# Shaping a minibinder against a bacterial PTS EIIA domain

The binder covers a surface where two helical stretches of the target flank a patch of strands and loops, with nonpolar side chains lying among charged and polar ones. The target is a bacterial PTS EIIA type-2 domain-containing protein, and the binder has 73 residues and three helices.

Target sequence: MELAKLIDKGFIKILKATTKDEALSELIDLLGQRSEVKNIAELKKMIFYREKLMSTGIGLGIAIPHIRVAGIEKPVVVVGLSPSGISDYESIDNQPVRVIIMIVAGAKQHKEYIKILSQIVSLLKNEPVRQQLFQSRSIDEVYNILIKG

Starting binder sequence: PTETEEKDFRAFVELFFFLAVLAAVFHGAPGDFSEALVDRSYEESLADARAFAKMSEEERQATVERGYRRVAQ

In silico complex, binder last:
């Protein structure tokens, strides 16, 4: 599954949150409003527990939280942009997280998960792409950047 | 095992699978992942998760810090 085909404007949000927990909650709430995934309270518990084991802040202003959910036919990618950055999202280079790309995959969708994660990292290793994302001010701008890569 | 222990174990497996995939992407050549490679990485994640489940909290914290920093190098 190509990343560009999974990017949906309905799963992109300009975050109001300023903390890690609020940002993750905001994105999981968006997932619940626009998808077949119904047990949102449990998903919040799962993502917070997963993040507590090790933050998914991979550096360069990027975090990639992820969870596995039974019953999903294809992965869902939920994107959050934080214009001011989220400073309490522990990241490997101690920079604030500005873009969160959450991956929600089925319990047995290992190949799909690997492919999507690889495509996200490959896109976001490109500094010009990251700077365009960080400077974005609308969902349309974020969407257009993510689908071009 | 209790319901909590099963949920914890699944999270441990996912943690190590995530680290394995990131390492492959950041430090390996770009390319297709074969099904055999994916299966081997997953089996390694199961082994890591079993060891992790036996660790103290201090040992777990040290283990994840090392794994994370290796990905960053």
């Amino acid at each position: 599954m190509e990343l560009a085909k999974l990017i949906d404007k309905g799963f992109i949000k300009i975050l109001k949150a300023t903390t890690k927990d609020e940002a993750l909650s905001e994105l999981i709430d968006l997932l619940g409003q626009r998808s077949e995934v119904k047990n949102i309270a449990e998903l919040k518990k799962m993502i917070f527990y997963r993040e507590k084991l090790m933050s998914t802040g991979i550096g360069l202003g990027i975090a990639i939280p992820h969870i596995r959910v039974a019953g999903i036919e294809k992965p869902v990618v939920v994107v959050g942009l934080s214009p001011s950055g989220i400073s309490d999202y522990e990241s490997i280079d101690n920079q604030p997280v500005r873009v969160i790309i959450m991956i929600v995959a089925g319990a047995k969708q290992h190949k799909e998960y690997i492919k999507i994660l690889s495509q996200i990292v490959s896109l976001l290793k490109n500094e010009p792409v990251r700077q365009q994302l960080f400077q974005s001010r609308s969902i349309d701008e974020v969407y257009n950047i993510l689908i071009k890569g | 095992p209790t319901e909590t222990e099963e949920k914890d174990f699944r999270a441990f497996v996912e943690l190590f699978f995530f680290l394995a995939v990131l390492a492959a992407v950041f430090h390996g050549a770009p390319g297709d992942f074969s099904e055999a490679l994916v299966d081997r990485s997953y089996e390694e994640s199961l082994a890591d998760a079993r060891a992790f489940a036996k660790m103290s909290e201090e040992e777990r914290q040290a283990t994840v810090e090392r794994g994370y920093r290796r990905v960053a190098q």

All structures and binding outcomes here are computed predictions, not measurements. Each variant is made from the current lead, initially the starting binder, and compared with it. Edits always name binder residues and carry forward only when a variant becomes the lead.

## Helix 1 and its neighbours

Does F26E, which replaces a ring resting on target I58, V121 and K125, strengthen the binder's hold? No, predicted binding gets far weaker. No reliable pose emerges, possibly because a charged carboxylate is costly to bury against these aliphatic surfaces.

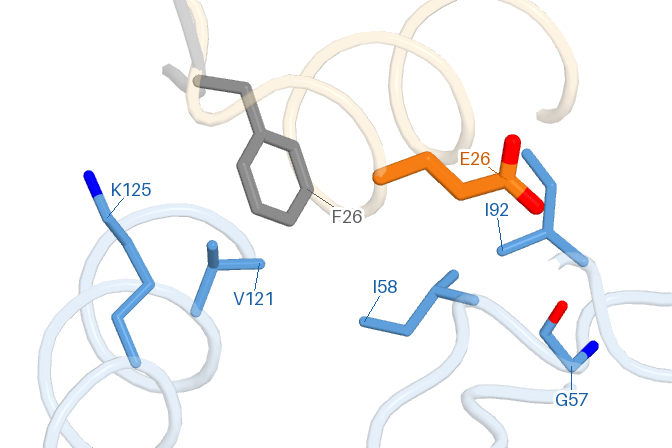
F26E laid onto the earlier pose near target I58, V121 and K125, with the old side chain gray, the new one orange and target residues blue. In every panel, a dashed line is a polar contact in that particular model; the text counts only contacts that most of the models share.

What's the verdict on L19Y, where leucine touches target M54? Unfavourable, with much weaker predicted binding. The binder cannot be placed with confidence, and the larger, rigid ring may simply not fit.

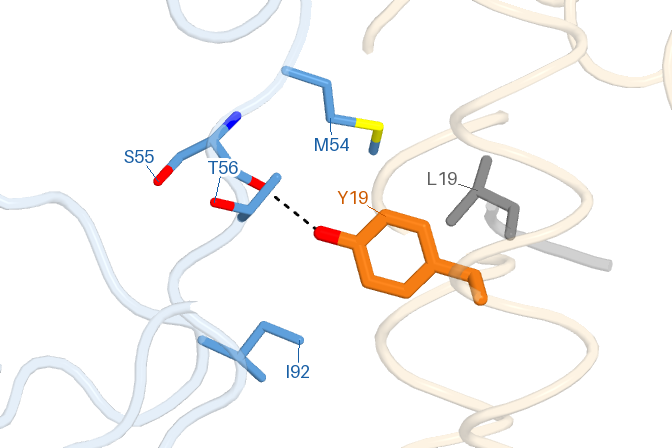
L19Y near target M54, S55, T56 and I92.

Binder F12 lies against target L53, and binder V21 against target I114 and L117. Should F12M/V21M be considered a gain-of-binding variant? No, it is predicted to lose binding heavily, and its placement is uncertain. Flexible methionines may fit less snugly, though either edit could be responsible.

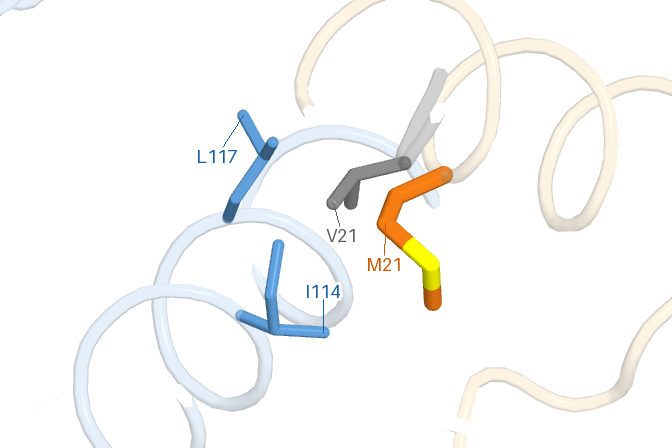
V21M beside target I114 and L117.

Binder Y68 touches target M54 and I92 and hydrogen-bonds to the backbone of target S55. Could V21W/Y68H, changing it along with the valine on target I114 and L117, give a tighter hold? No, the modelled hold is far looser, with no dependable pose. Tryptophan may crowd the interface, or histidine may fall short of tyrosine's partners.

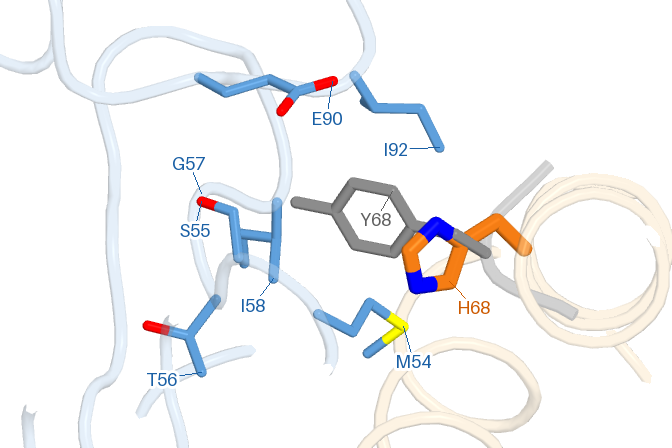
Y68H laid onto the earlier pose near target M54, S55 and I92.

## Helix 2 and the loop before it

Would S41I, at a serine with no steady target contact, tighten or loosen the grip? Tighten it greatly, by prediction, and this variant becomes the current lead. The isoleucine reaches target I114, probably burying more nonpolar surface. Binder V21 shifts from target I114 to S118, binder L22 and V25 gain target V121 and S122 respectively, and binder E35 loses its salt bridge to target K111.

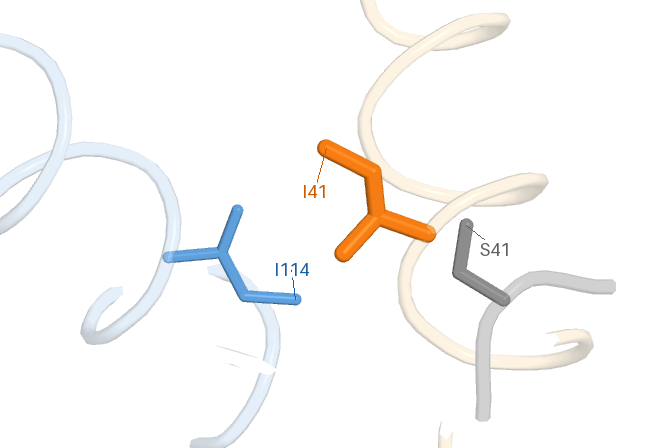
S41I beside target I114.

Does F33S, removing a loop ring that covers target I114 and S118, strengthen binding? No, computed binding gets weaker. Serine only grazes S118, and binder G31 loses its backbone hydrogen bond to that residue. Despite new contacts elsewhere, the ring seems needed to seat the loop well.

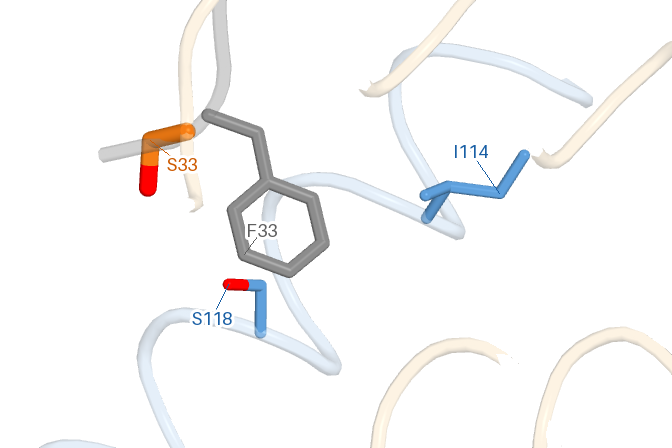
F33S near target I114 and S118.

## Around the target's arginine and lysines

Binder E14 forms a salt bridge with target R68, while binder F26 now touches target V121 and K125. What's the verdict on E14N/F26L? Neutral: predicted binding is about unchanged. Asparagine hydrogen-bonds to target R68 and touches H66, leucine keeps target V121, and binder R10 comes against R68. These contacts may make up for those lost.

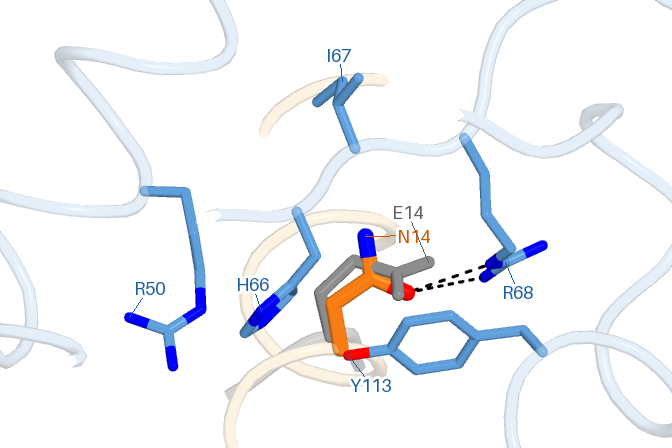
E14N near target H66, R68 and Y113.

Should D39Q, replacing an aspartate paired with target K111, count as a gain in binding? No, the predicted loss is large. Glutamine finds no lasting partner, and several helix 1 contacts rearrange. Binder E35 picks up a salt bridge to K111, but apparently cannot substitute for the charge at position 39.

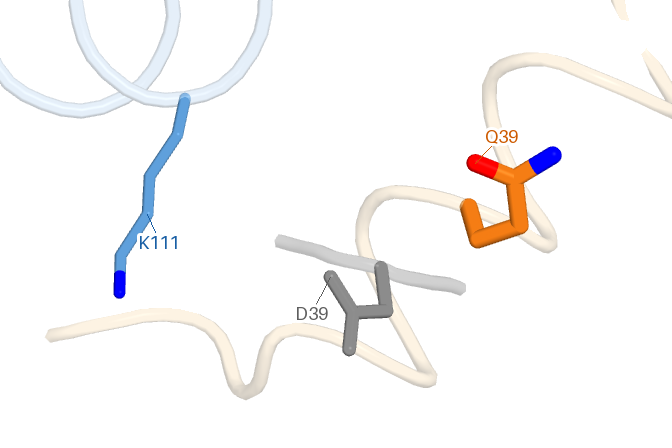
D39Q beside target K111.

## Along the target helix from K111 to S122

Could G31T, at a glycine whose backbone hydrogen-bonds to target S118, give a tighter hold? No, a much looser one is expected. Threonine merely brushes target S118 and S122, the hydrogen bond disappears, and binder E35 and V38 lose target K115. A branched side chain may distort the loop.

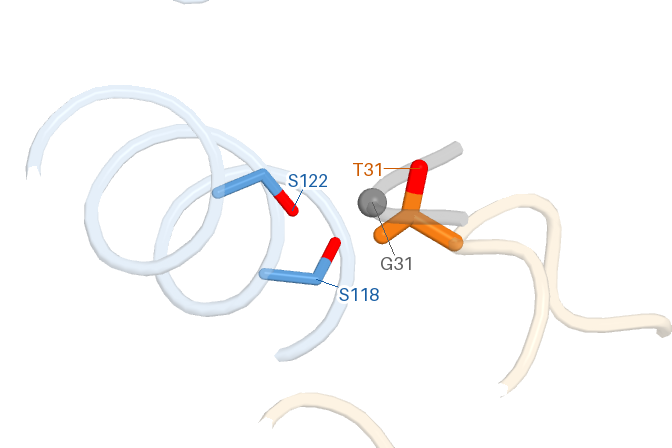
G31T near target S118 and S122.

Would V38I, at a valine nestled among target K111, I114 and K115, tighten or loosen the grip? Neither, the prediction suggests. Isoleucine meets the same residues, so its extra carbon seems tolerated but adds little.

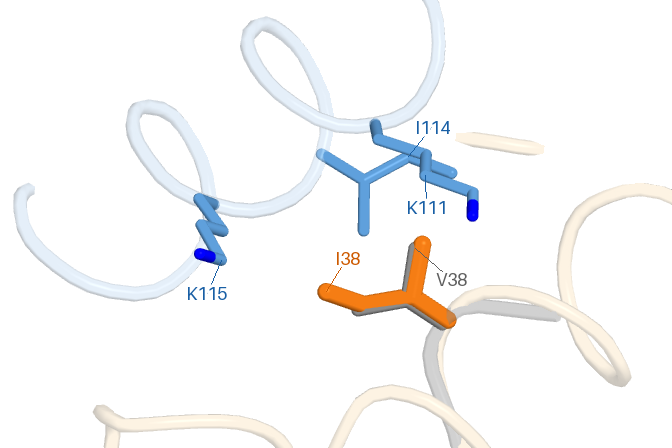
V38I among target K111, I114 and K115.

Does G31N, at the glycine bonded to target S118, strengthen the hold? No, modelled binding gets weaker. Asparagine touches target S122 but loses the backbone bond, as threonine does. Both results suggest that the loop benefits from glycine's small size or backbone freedom.

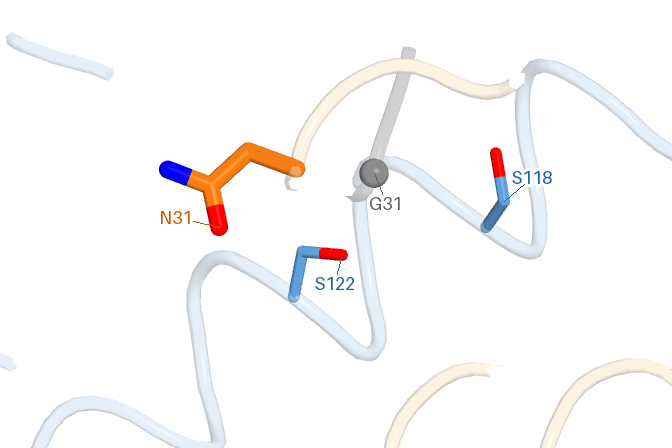
G31N near target S118 and S122.

## Helix 3 and the start of the loop

What's the verdict on V64F, where a helix 3 valine meets target M54? Unfavourable, with weaker predicted binding. The ring keeps M54 and adds target L53, so the contacts do not explain the decline.

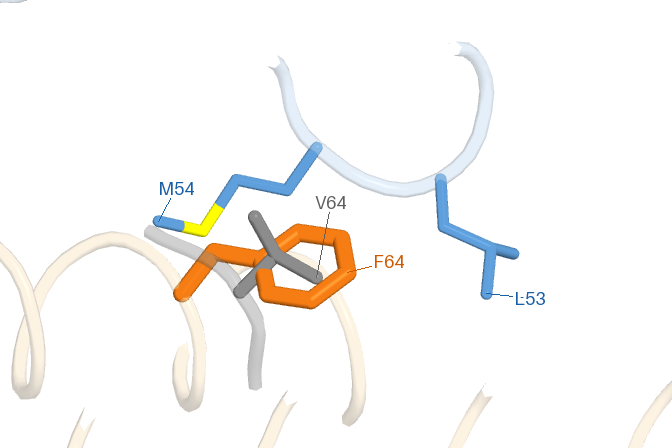
V64F beside target L53 and M54.

Should G28W, at a glycine that just skims target K125, be considered a gain-of-binding variant? No, it loses predicted binding. Tryptophan makes no stable contact. Binder P30 gains a backbone hydrogen bond to target S122 while binder G31 loses its bond to S118, suggesting a less suitable loop shape.

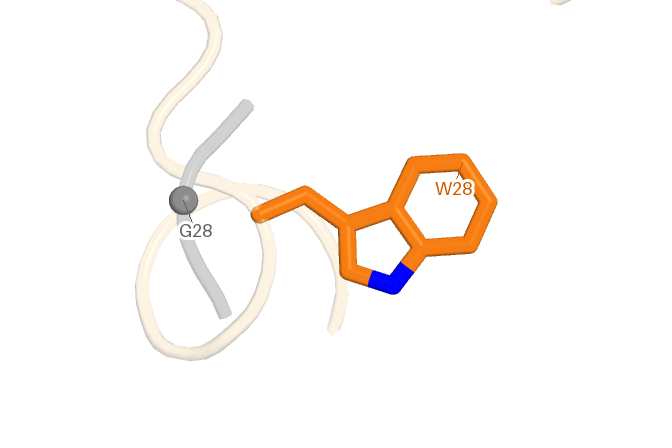
G28W, with no target residue close enough to be drawn.

## Facing target Y49, R68 and Y113

Could E14I, replacing the glutamate paired with target R68, give a tighter hold? No, the computed hold stays similar. Isoleucine lies against target H66, R68 and Y113, and this packing may offset the missing salt bridge.

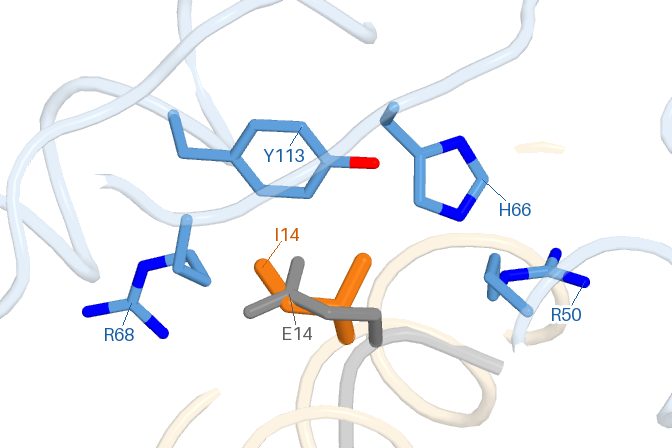
E14I near target H66, R68 and Y113.

Would D8E/E14D, lengthening the acid on target Y49 and shortening the one paired with target R68, tighten or loosen the grip? It is predicted to tighten it, and both edits join S41I in the current lead. Binder E8 stays on Y49, while binder D14 keeps the salt bridge and hydrogen-bonds to R68's backbone. Binder R10 also bonds to that backbone, and binder K7 reaches target M46. The added polar contacts may help, but neither edit can be credited alone.

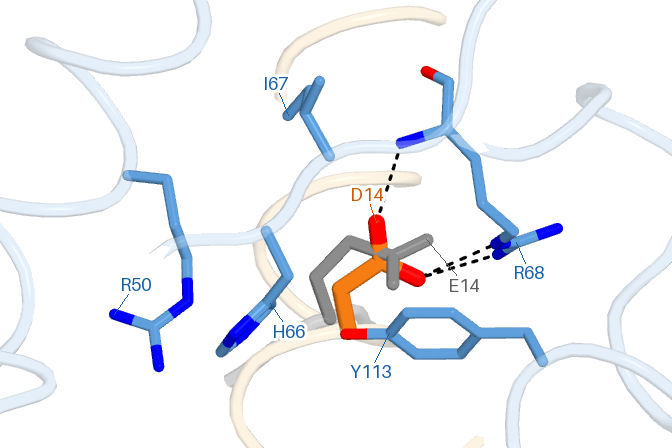
E14D near target H66, I67, R68 and Y113.

Binder F12 now touches target Y49 and L53, and binder Y42 touches target H110. Does F12Y/Y42I strengthen binding? No, predicted binding stays roughly where it was. The new tyrosine adds a hydrogen bond to target Y49 and the isoleucine adds target K111 and I114, but binder D14 loses its bond to the backbone of target R68. Gains and losses may cancel.

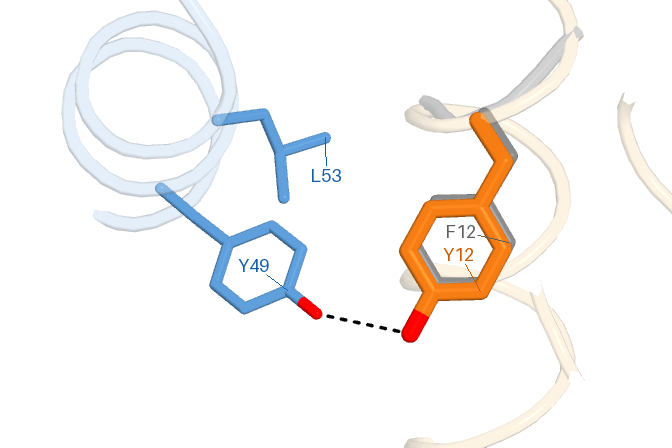
F12Y beside target Y49 and L53.

What's the verdict on F17I, where the ring contacts target H110, Y113 and I114? Favourable: predicted binding improves, and the edit joins the current lead. Isoleucine keeps Y113 and I114. Binder D14 loses its hydrogen bond to the backbone of target R68, while its own backbone gains one to Y113. The smaller side chain may let helix 1 settle more comfortably.

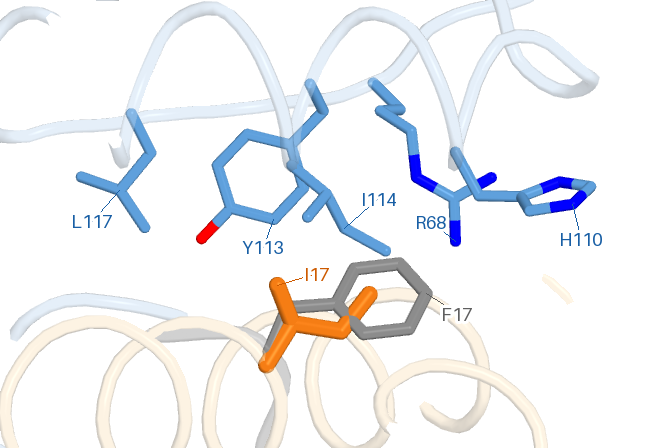
F17I near target H110, Y113 and I114.

## The patch around target M54

Should L19Q, replacing the leucine on target M54, count as a gain in binding? No, it is predicted to be neutral. Glutamine still touches M54. Taken with L19Y, this suggests the position tolerates polarity better than bulk.

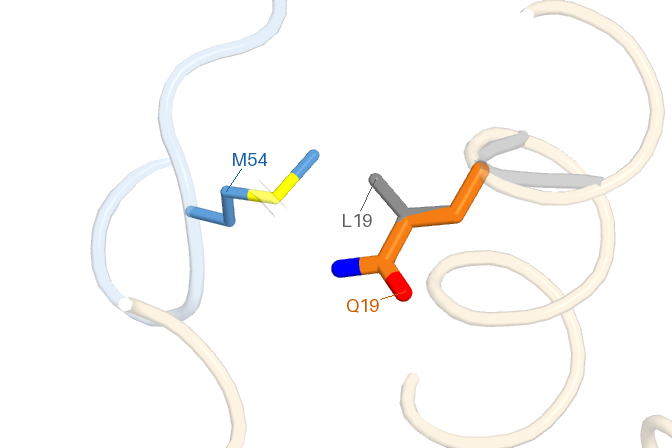
L19Q beside target M54.

Binder F18 sits among target M54, T56, I58, H66 and L117, and binder V38 among target K111, I114 and K115. Could F18Y/V38D give a tighter hold? No, the predicted hold is far looser. The binder shifts, and neither new residue keeps a steady contact. Burying a hydroxyl or placing a charge against target I114 could each be costly, and this variant cannot separate the two.

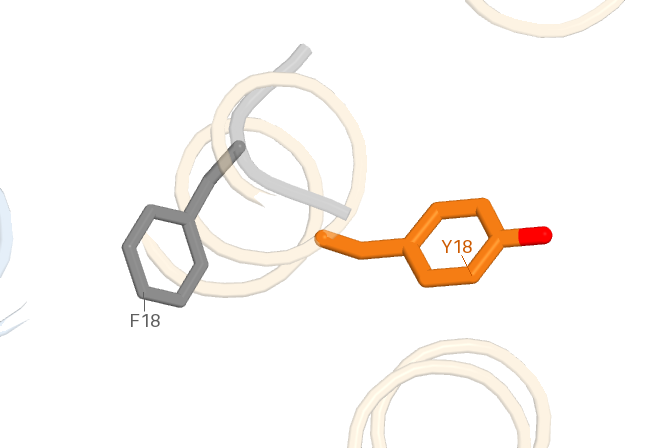
F18Y with the old binder laid onto the new pose, and no target residue close enough to be drawn.

## What this target wants from a binder

The best design overall carries D8E/E14D/F17I/S41I. It is predicted to bind far better than the start, with a confidently modelled interface.

Final binder sequence: PTETEEKEFRAFVDLFIFLAVLAAVFHGAPGDFSEALVDRIYEESLADARAFAKMSEEERQATVERGYRRVAQ

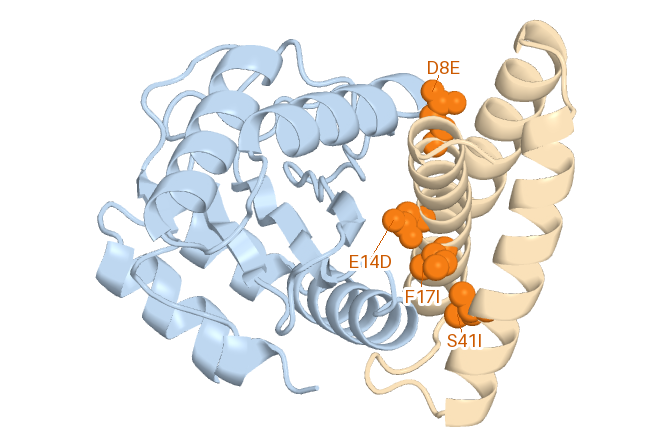
The final complex, with the target pale blue, the binder pale orange and side chains that differ from the start as orange spheres.

The predictions favor a nonpolar face on helix 1, with binder F18 in the central patch, L15 on target M54, and binder V21, L22, V25 and F26 along the target helix from L117 to K125. Against target I114, they favor isoleucine at binder positions 41 and 17, together with the ring of F33.

Around this core, they favor aspartate at binder position 39 for target K111, glycine at 31 for the backbone bond to target S118, and binder E8 and D14 together, facing target Y49 and R68. Position 14 also tolerates uncharged side chains that keep contact with R68.

The predictions argue against large rings at binder positions 19, 28 and 64, an acid at 26, and replacing G31. They also disfavor F12M/V21M, V21W/Y68H and F18Y/V38D as pairs, without showing which edit is at fault.